A helical serine, met by side chains from both halves of an antibody, is the landmark of this site on ribosome maturation factor RimM from a Bdellovibrionales bacterium. The binder is an antibody Fv. Nothing here has been assayed: all structures and effects on binding are a model's predictions.

The target sequence: MTTDGFIELGVVVKPHGFKGSFLVRSSAGEQSALRYIKNIYVGSSSSDAQPLSVTEAAWMPKGWKVSVNEIESEDAVDSIKGQSLFALRTDLQEPEANEFYVEDIVGLPVWDCDASRPIGNLMGVEPVSDRSIGGDRWWIRTQTGKEVAIPANARYVEEVNTKQGYIRLRNVGELC

The starting binder: VH: QVQLVQSGAEVKKPGSSVKVSCKASGYLFTRYSTHWVRQAPGQGLEWIGYISAVRGVTEYNQKFKDKATITADESTNTAYMELSSLRSEDTAVYYCARRVLKNAYWGQGTLVTVSS VL: DIQMTQSPSTLSASVGDRVTITCSASSSVKDVHWYQQKPGKAPKLLIYTTSNLASGVPARFSGSGSGTEFTLTISSLQPDDFATYYCHQTYSDPHTFGQGTKVEVK

Computed backbone of the complex, before any changes:
């Protein structure tokens, strides 16, 4: 989302409790870097962002519950409501081969490898708890505006190229 | 105690340059951006730009893009701003500032006077 | 650029008065910050993110607003409060300040 040394983790939604914890909506869901990151930055913009030191981050059905050293009251959370959270790209763990940060792939154009033509754009990733059903669900908005999901596994995903900014799929005629 | 200490006042001739320093003391967070703000005599505050050392980013108000150069030395926790091709209109107090969540730390200001 | 316009430019008041300063943005901003400045001194943060008191700021100061309209209120003016006040937005680059409101003794 940003290219100025930051990656966007999500948006502060509201206080959670009265001791300064807050709820974060993240497009990466449970797989967000919030699982492990200790240094985050909050601001309305990159130039406005201020560092926070994470003390707790827990995934919940409504999003990430986050606590930081610098915020200890519900009123202080209200001061950052609606602001974005960022992490330094250099603080992110190196993904394994074929793994990607969701934040880097959401929004990318999606191509049909078999037909050498565009399909649409990746709208989001829905994690699944039972990997036997074929992998996390990738939601794609097609050029006609239809939303379809695919399991993100080797049958359907030919290539993800975050550096050049595209995704190539195969066998997608079966899904259309 | 957290302080931003700026270099002393400067008197300069038109066409010359000046480099103002801003050293942070008393806190360890090099993760904070350093902003530069000017105030011409009798006038309001005007944002010049900022540097984030940890991001490797320097950004400017377009008005000052060809006037100011902002740099930093992380090892000494010091930011610098150089003003080039000085004109009388550049006469102002120049502040550095770092915003911390519930606080803002401002340097004491550096008066730069440009006159022949 | 988002222009911040303060009203009034100058305000004469007595100790104990309720003082209200407004700040109008040329387009919506998420929040504003308020600074106090006395002659020869650097600005001092009073209110961050529209309504939150900065550390050590007395409770007589309060802020409110959203969108394009923001207000700083001093509930009972004290002698230490005669100063110039600035609103400031950091939502959009370039960051911009209001032109200032001087609060002076009546």

Binder residues carry H: for the heavy chain or L: for the light, and target residues have no prefix. Numbering runs sequentially along each chain, without an antibody scheme. Our serine is Ser47, in a stretch from Ser44 to Pro51 that several binder loops contact. Each mutant is compared with the parent sequence, meaning the best design so far.

We begin in CDR-H1 with histidine in place of H:Tyr32. Its predicted affinity falls behind that of the parent sequence. The tyrosine rests against Pro51, as aromatic rings often do with proline. Histidine is smaller and more polar, but the mutant cannot be placed reliably on the target, so its contacts are unknown.

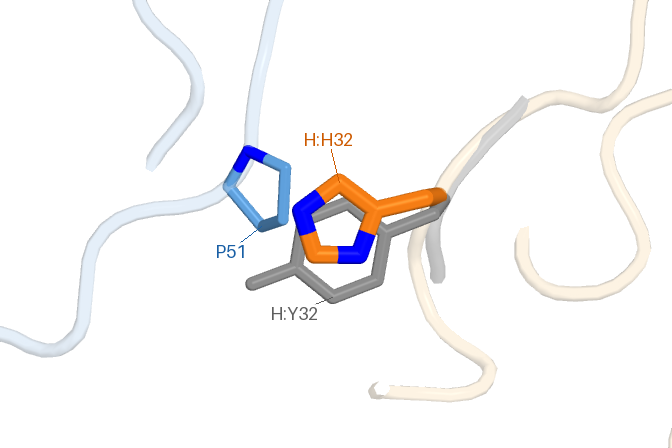
Histidine in place of H:Tyr32 beside Pro51, with the old side chain gray, the new one orange and target residues blue. Each close-up shows one of several predicted models, with close polar atoms joined by dashes; the description keeps to bonds found in a majority of the models.

With methionine in place of H:Arg55, in CDR-H2, the binder is predicted to underperform the parent sequence. The arginine forms a salt bridge with Asp4, hydrogen-bonds to the backbone of Asp4 and Ser46, and lies against Phe6 and Ser46. Methionine lacks that polar tip, though without a trustworthy pose we cannot say this is the cause.

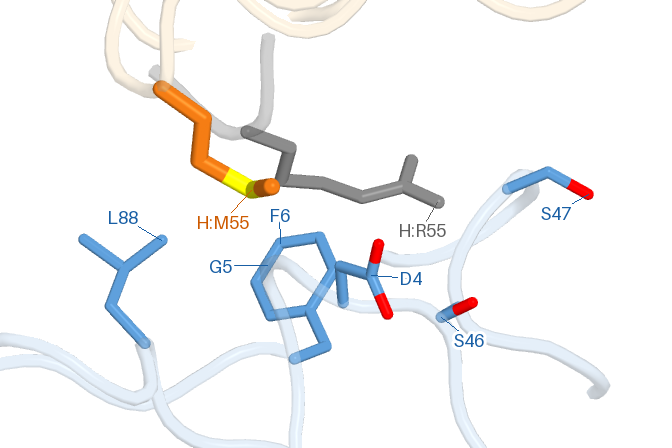
Methionine in place of H:Arg55, with Asp4, Phe6 and Ser46.

Leucine in place of H:Val57, in the same loop, is strongly detrimental to modelled binding. Valine sits against Asp4, and the mutant has no dependable pose. Perhaps the longer side chain, branched farther from the backbone, does not fit.

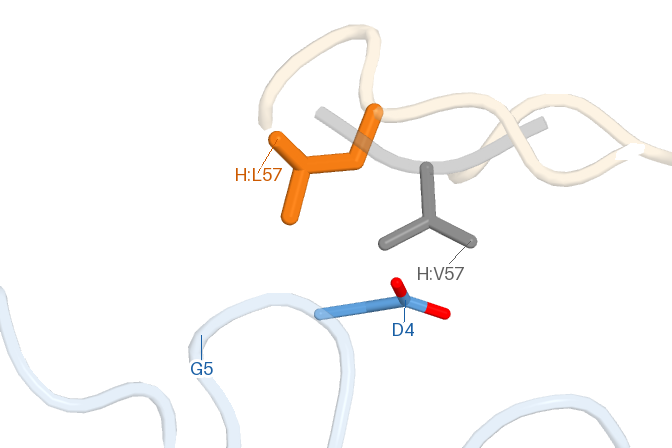
Leucine in place of H:Val57, with Asp4 and Gly5.

Computationally, the binder carrying threonine in place of H:Arg99 compares very unfavorably with the parent sequence. This CDR-H3 arginine leans on Gln50. Threonine gives up both reach and charge, and the model finds no convincing arrangement for the complex.

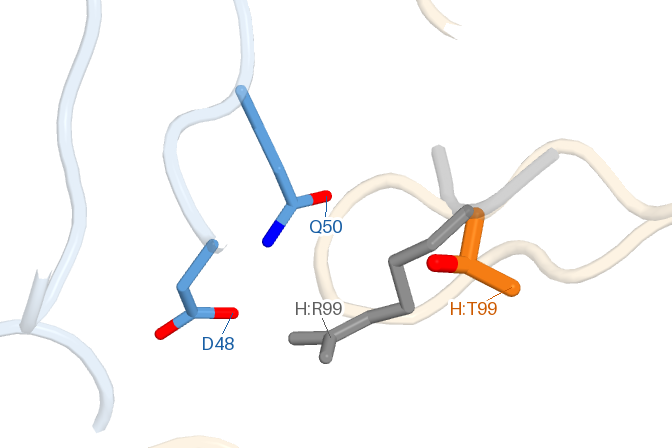
Threonine in place of H:Arg99, laid onto the earlier design's pose, with Asp48 and Gln50.

Now take glycine in place of H:Tyr50 together with lysine in place of H:Arg55. Predicted affinity comes out far behind. Glycine removes the ring that covers Ser47, while lysine keeps the charge near Asp4 but offers fewer hydrogen-bonding options. The pose is uncertain, and the two effects cannot be separated.

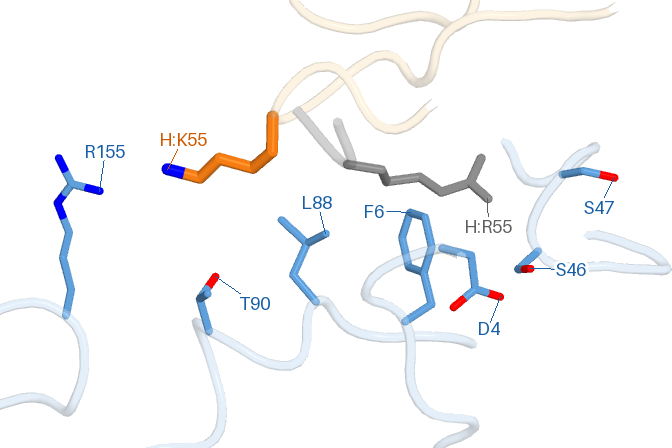
Lysine in place of H:Arg55, with Asp4, Phe6, Ser46 and Leu88.

With tyrosine in place of H:Arg99, the binder does worse than the parent sequence in the prediction. The ring only grazes Gln50, where arginine packs properly. Since both a small and a large neutral replacement lose ground, we infer that a long, flexible cation suits this spot near the acidic Asp48.

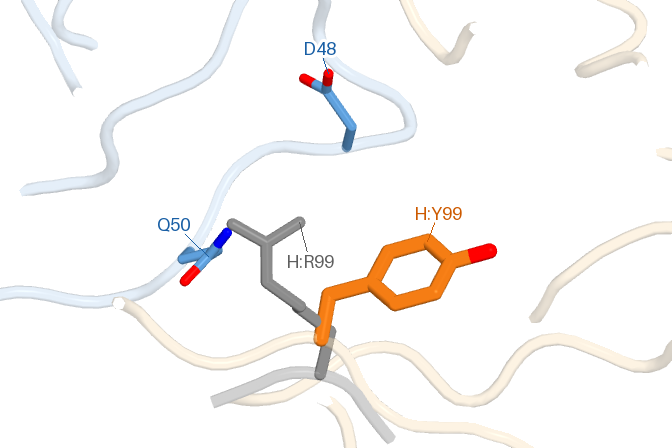
Tyrosine in place of H:Arg99, with Asp48 and Gln50.

In CDR-L3, serine in place of L:Asp93 is expected to be detrimental to binding. Aspartate hydrogen-bonds to Ser47, whereas the new serine holds no lasting contact with the target. Its shorter side chain probably cannot reach.

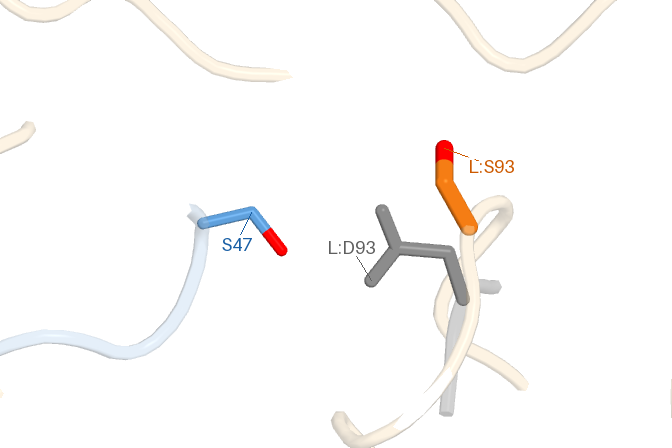
Serine in place of L:Asp93, with Ser47.

The binder carrying tyrosine in place of H:Val100 and asparagine in place of L:Tyr91 is computed to bind more favorably than the parent sequence. In CDR-H3, valine scarcely meets Gln50, but tyrosine packs against Gln50 and Pro51 and hydrogen-bonds to the Pro51 backbone. In CDR-L3, asparagine lies against Ser44, as its predecessor does. The new contacts point toward H:Tyr100, although neither mutation is tested alone. Both enter the parent sequence.

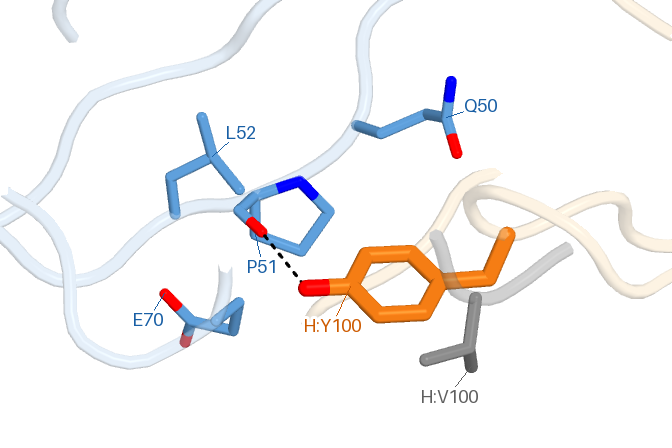
Tyrosine in place of H:Val100, with Gln50 and Pro51.

Next comes tyrosine in place of H:Arg31, in CDR-H1, with valine in place of H:Tyr100. This mutant's predicted affinity trails the parent sequence by a wide margin. H:Tyr31 keeps the contact with Pro51 but loses arginine's hydrogen bond to Ser53. H:Val100 hydrogen-bonds to Gln50 through its backbone but gives up Pro51. Farther off, H:Arg55 loses its bond to the Asp4 backbone, while H:Leu101 gains contact with Glu70. Either mutation could be responsible.

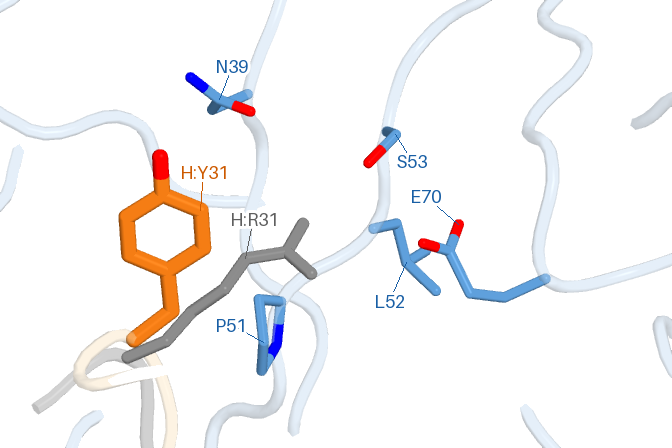
Tyrosine in place of H:Arg31, with Asn39, Pro51 and Ser53.

With asparagine in place of H:Ser33, also in CDR-H1, the binder is predicted to outperform the parent sequence. Serine just brushes Ser47, while the longer amide hydrogen-bonds to the backbone of both Ser46 and Ser47. Those bonds plausibly outweigh the accompanying loss of the H:Arg31 bond to Ser53. We carry this mutation forward too.

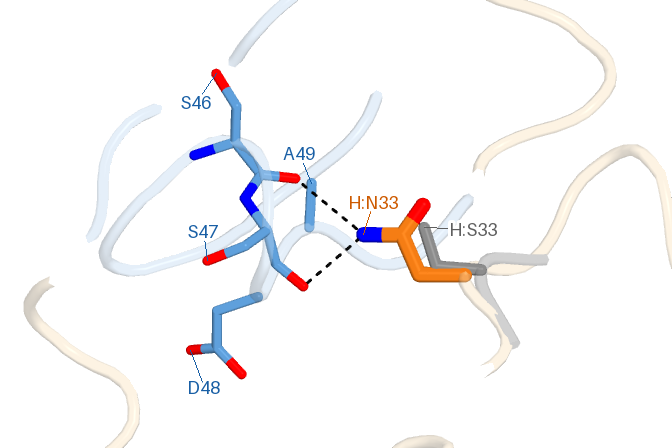
Asparagine in place of H:Ser33, with Ser46, Ser47 and Asp48.

Methionine in place of H:Tyr32, combined with serine in place of H:Tyr100, is detrimental to predicted binding. Methionine still lies on Pro51, but serine loses that residue and hardly reaches Gln50. H:Arg31 finds new partners in Asn39, Ile40 and Tyr41, yet the H:Arg99 salt bridge to Asp48 and the H:Leu101 backbone bond to Gln50 disappear. A loosened CDR-H3 is a reasonable inference, though the paired mutations leave the cause open.

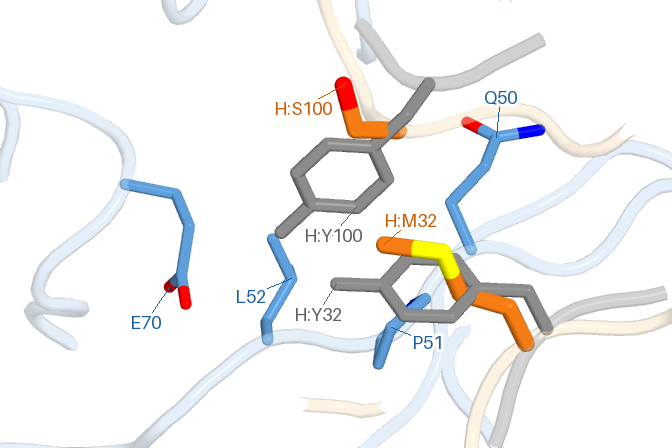
Serine in place of H:Tyr100 and methionine in place of H:Tyr32, with Gln50 and Pro51.

Computationally, the binder carrying alanine in place of H:Arg55 binds comparably to the parent sequence, which stays unchanged. Alanine still touches Gly5 and Phe6, but forgoes Leu88 and the hydrogen bonds to the Asp4 and Ser46 backbone. In this background, those contacts apparently add little overall. They do not explain why methionine fares worse in the starting design.

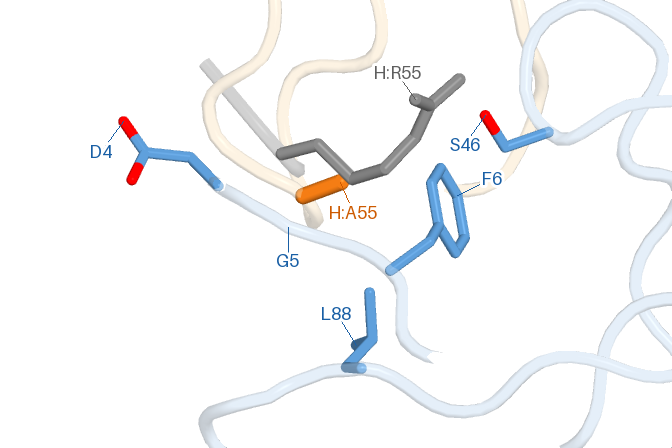
Alanine in place of H:Arg55, with Asp4, Gly5, Phe6, Ser46 and Leu88.

With tryptophan in place of H:Arg55, predicted affinity drops far below that of the parent sequence, and no credible pose emerges. Since alanine is tolerated, missing hydrogen bonds are an unlikely explanation. The rigid indole may be too bulky beside Gly5, Phe6 and Leu88.

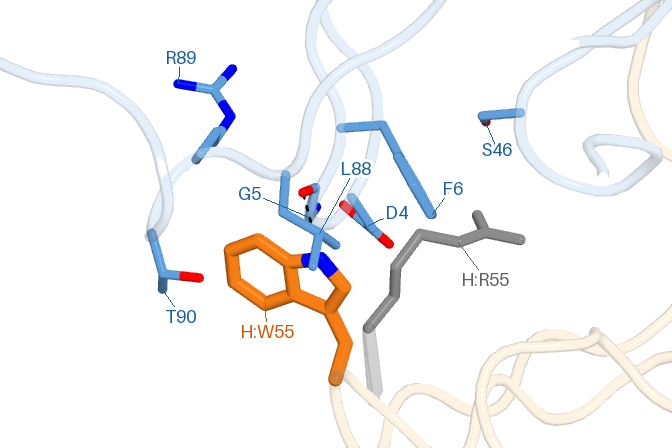
Tryptophan in place of H:Arg55, with Gly5, Phe6 and Leu88.

Given glutamate in place of H:Leu101, in CDR-H3, the binder greatly underperforms the parent sequence in the model. The backbone hydrogen bond to Gln50 survives, but neighboring H:Tyr100 loses both its packing and its hydrogen bond at Pro51. A negative charge near Glu70 may unsettle the loop.

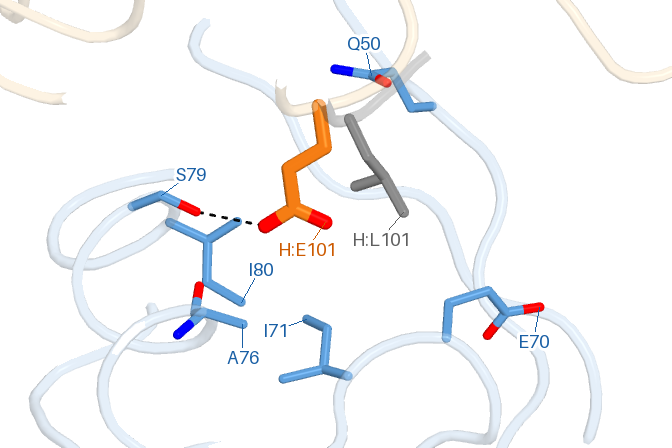
Glutamate in place of H:Leu101, with Gln50 and Glu70.

In CDR-L3, leucine in place of L:Asp93 with arginine in place of L:His95 is predicted to be highly detrimental. Both original residues hydrogen-bond to Ser47, and histidine also packs against it. Leucine makes only glancing contact. Arginine bonds to the Ser47 backbone and forms a salt bridge with Asp48, but H:Arg99 loses its own bridge there, and L:Thr90 stops packing against Asp48. The new charge pair thus seems to replace an existing one, though neither mutation can be blamed alone.

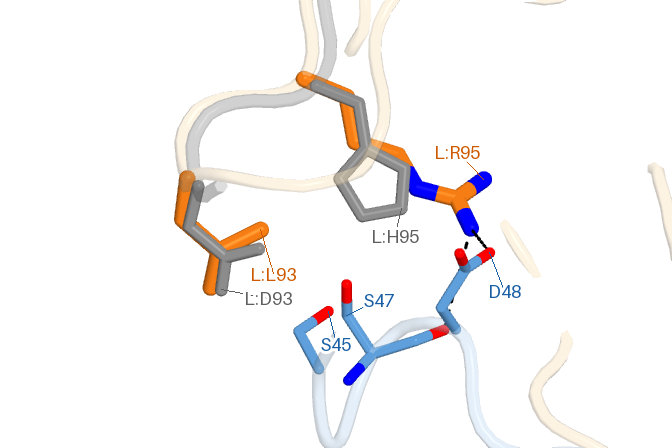
Arginine in place of L:His95 and leucine in place of L:Asp93, with Ser47 and Asp48.

The best design overall carries H:Asn33, H:Tyr100 and L:Asn91. Its interface is modelled with confidence, and its predicted binding is far better than the starting binder's.

Its sequence: VH: QVQLVQSGAEVKKPGSSVKVSCKASGYLFTRYNTHWVRQAPGQGLEWIGYISAVRGVTEYNQKFKDKATITADESTNTAYMELSSLRSEDTAVYYCARRYLKNAYWGQGTLVTVSS VL: DIQMTQSPSTLSASVGDRVTITCSASSSVKDVHWYQQKPGKAPKLLIYTTSNLASGVPARFSGSGSGTEFTLTISSLQPDDFATYYCHQTNSDPHTFGQGTKVEVK

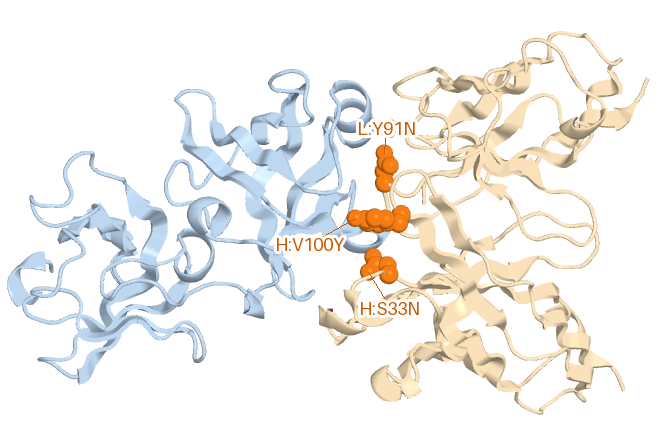
The final complex, with the target pale blue, the binder pale orange and side chains that differ from the start as orange spheres.

What does this target want? The predictions favor hydrogen-bonding side chains of sufficient reach around Ser46 and Ser47: H:Asn33, L:Asp93 and L:His95, with H:Tyr50 packed alongside. They favor the long, positive H:Arg99 opposite Asp48. At Gln50 and Pro51 they favor the aromatic rings of H:Tyr32 and H:Tyr100, beside an uncharged H:Leu101. Near Asp4 and Phe6, the compact H:Val57 is preferred, and H:55 accepts arginine or alanine.

The predictions discourage methionine or tryptophan at H:55, leucine at H:57, an acid at H:101, and replacements that give up the contacts at Ser47 or Pro51. They also suggest judging each new contact by what it displaces.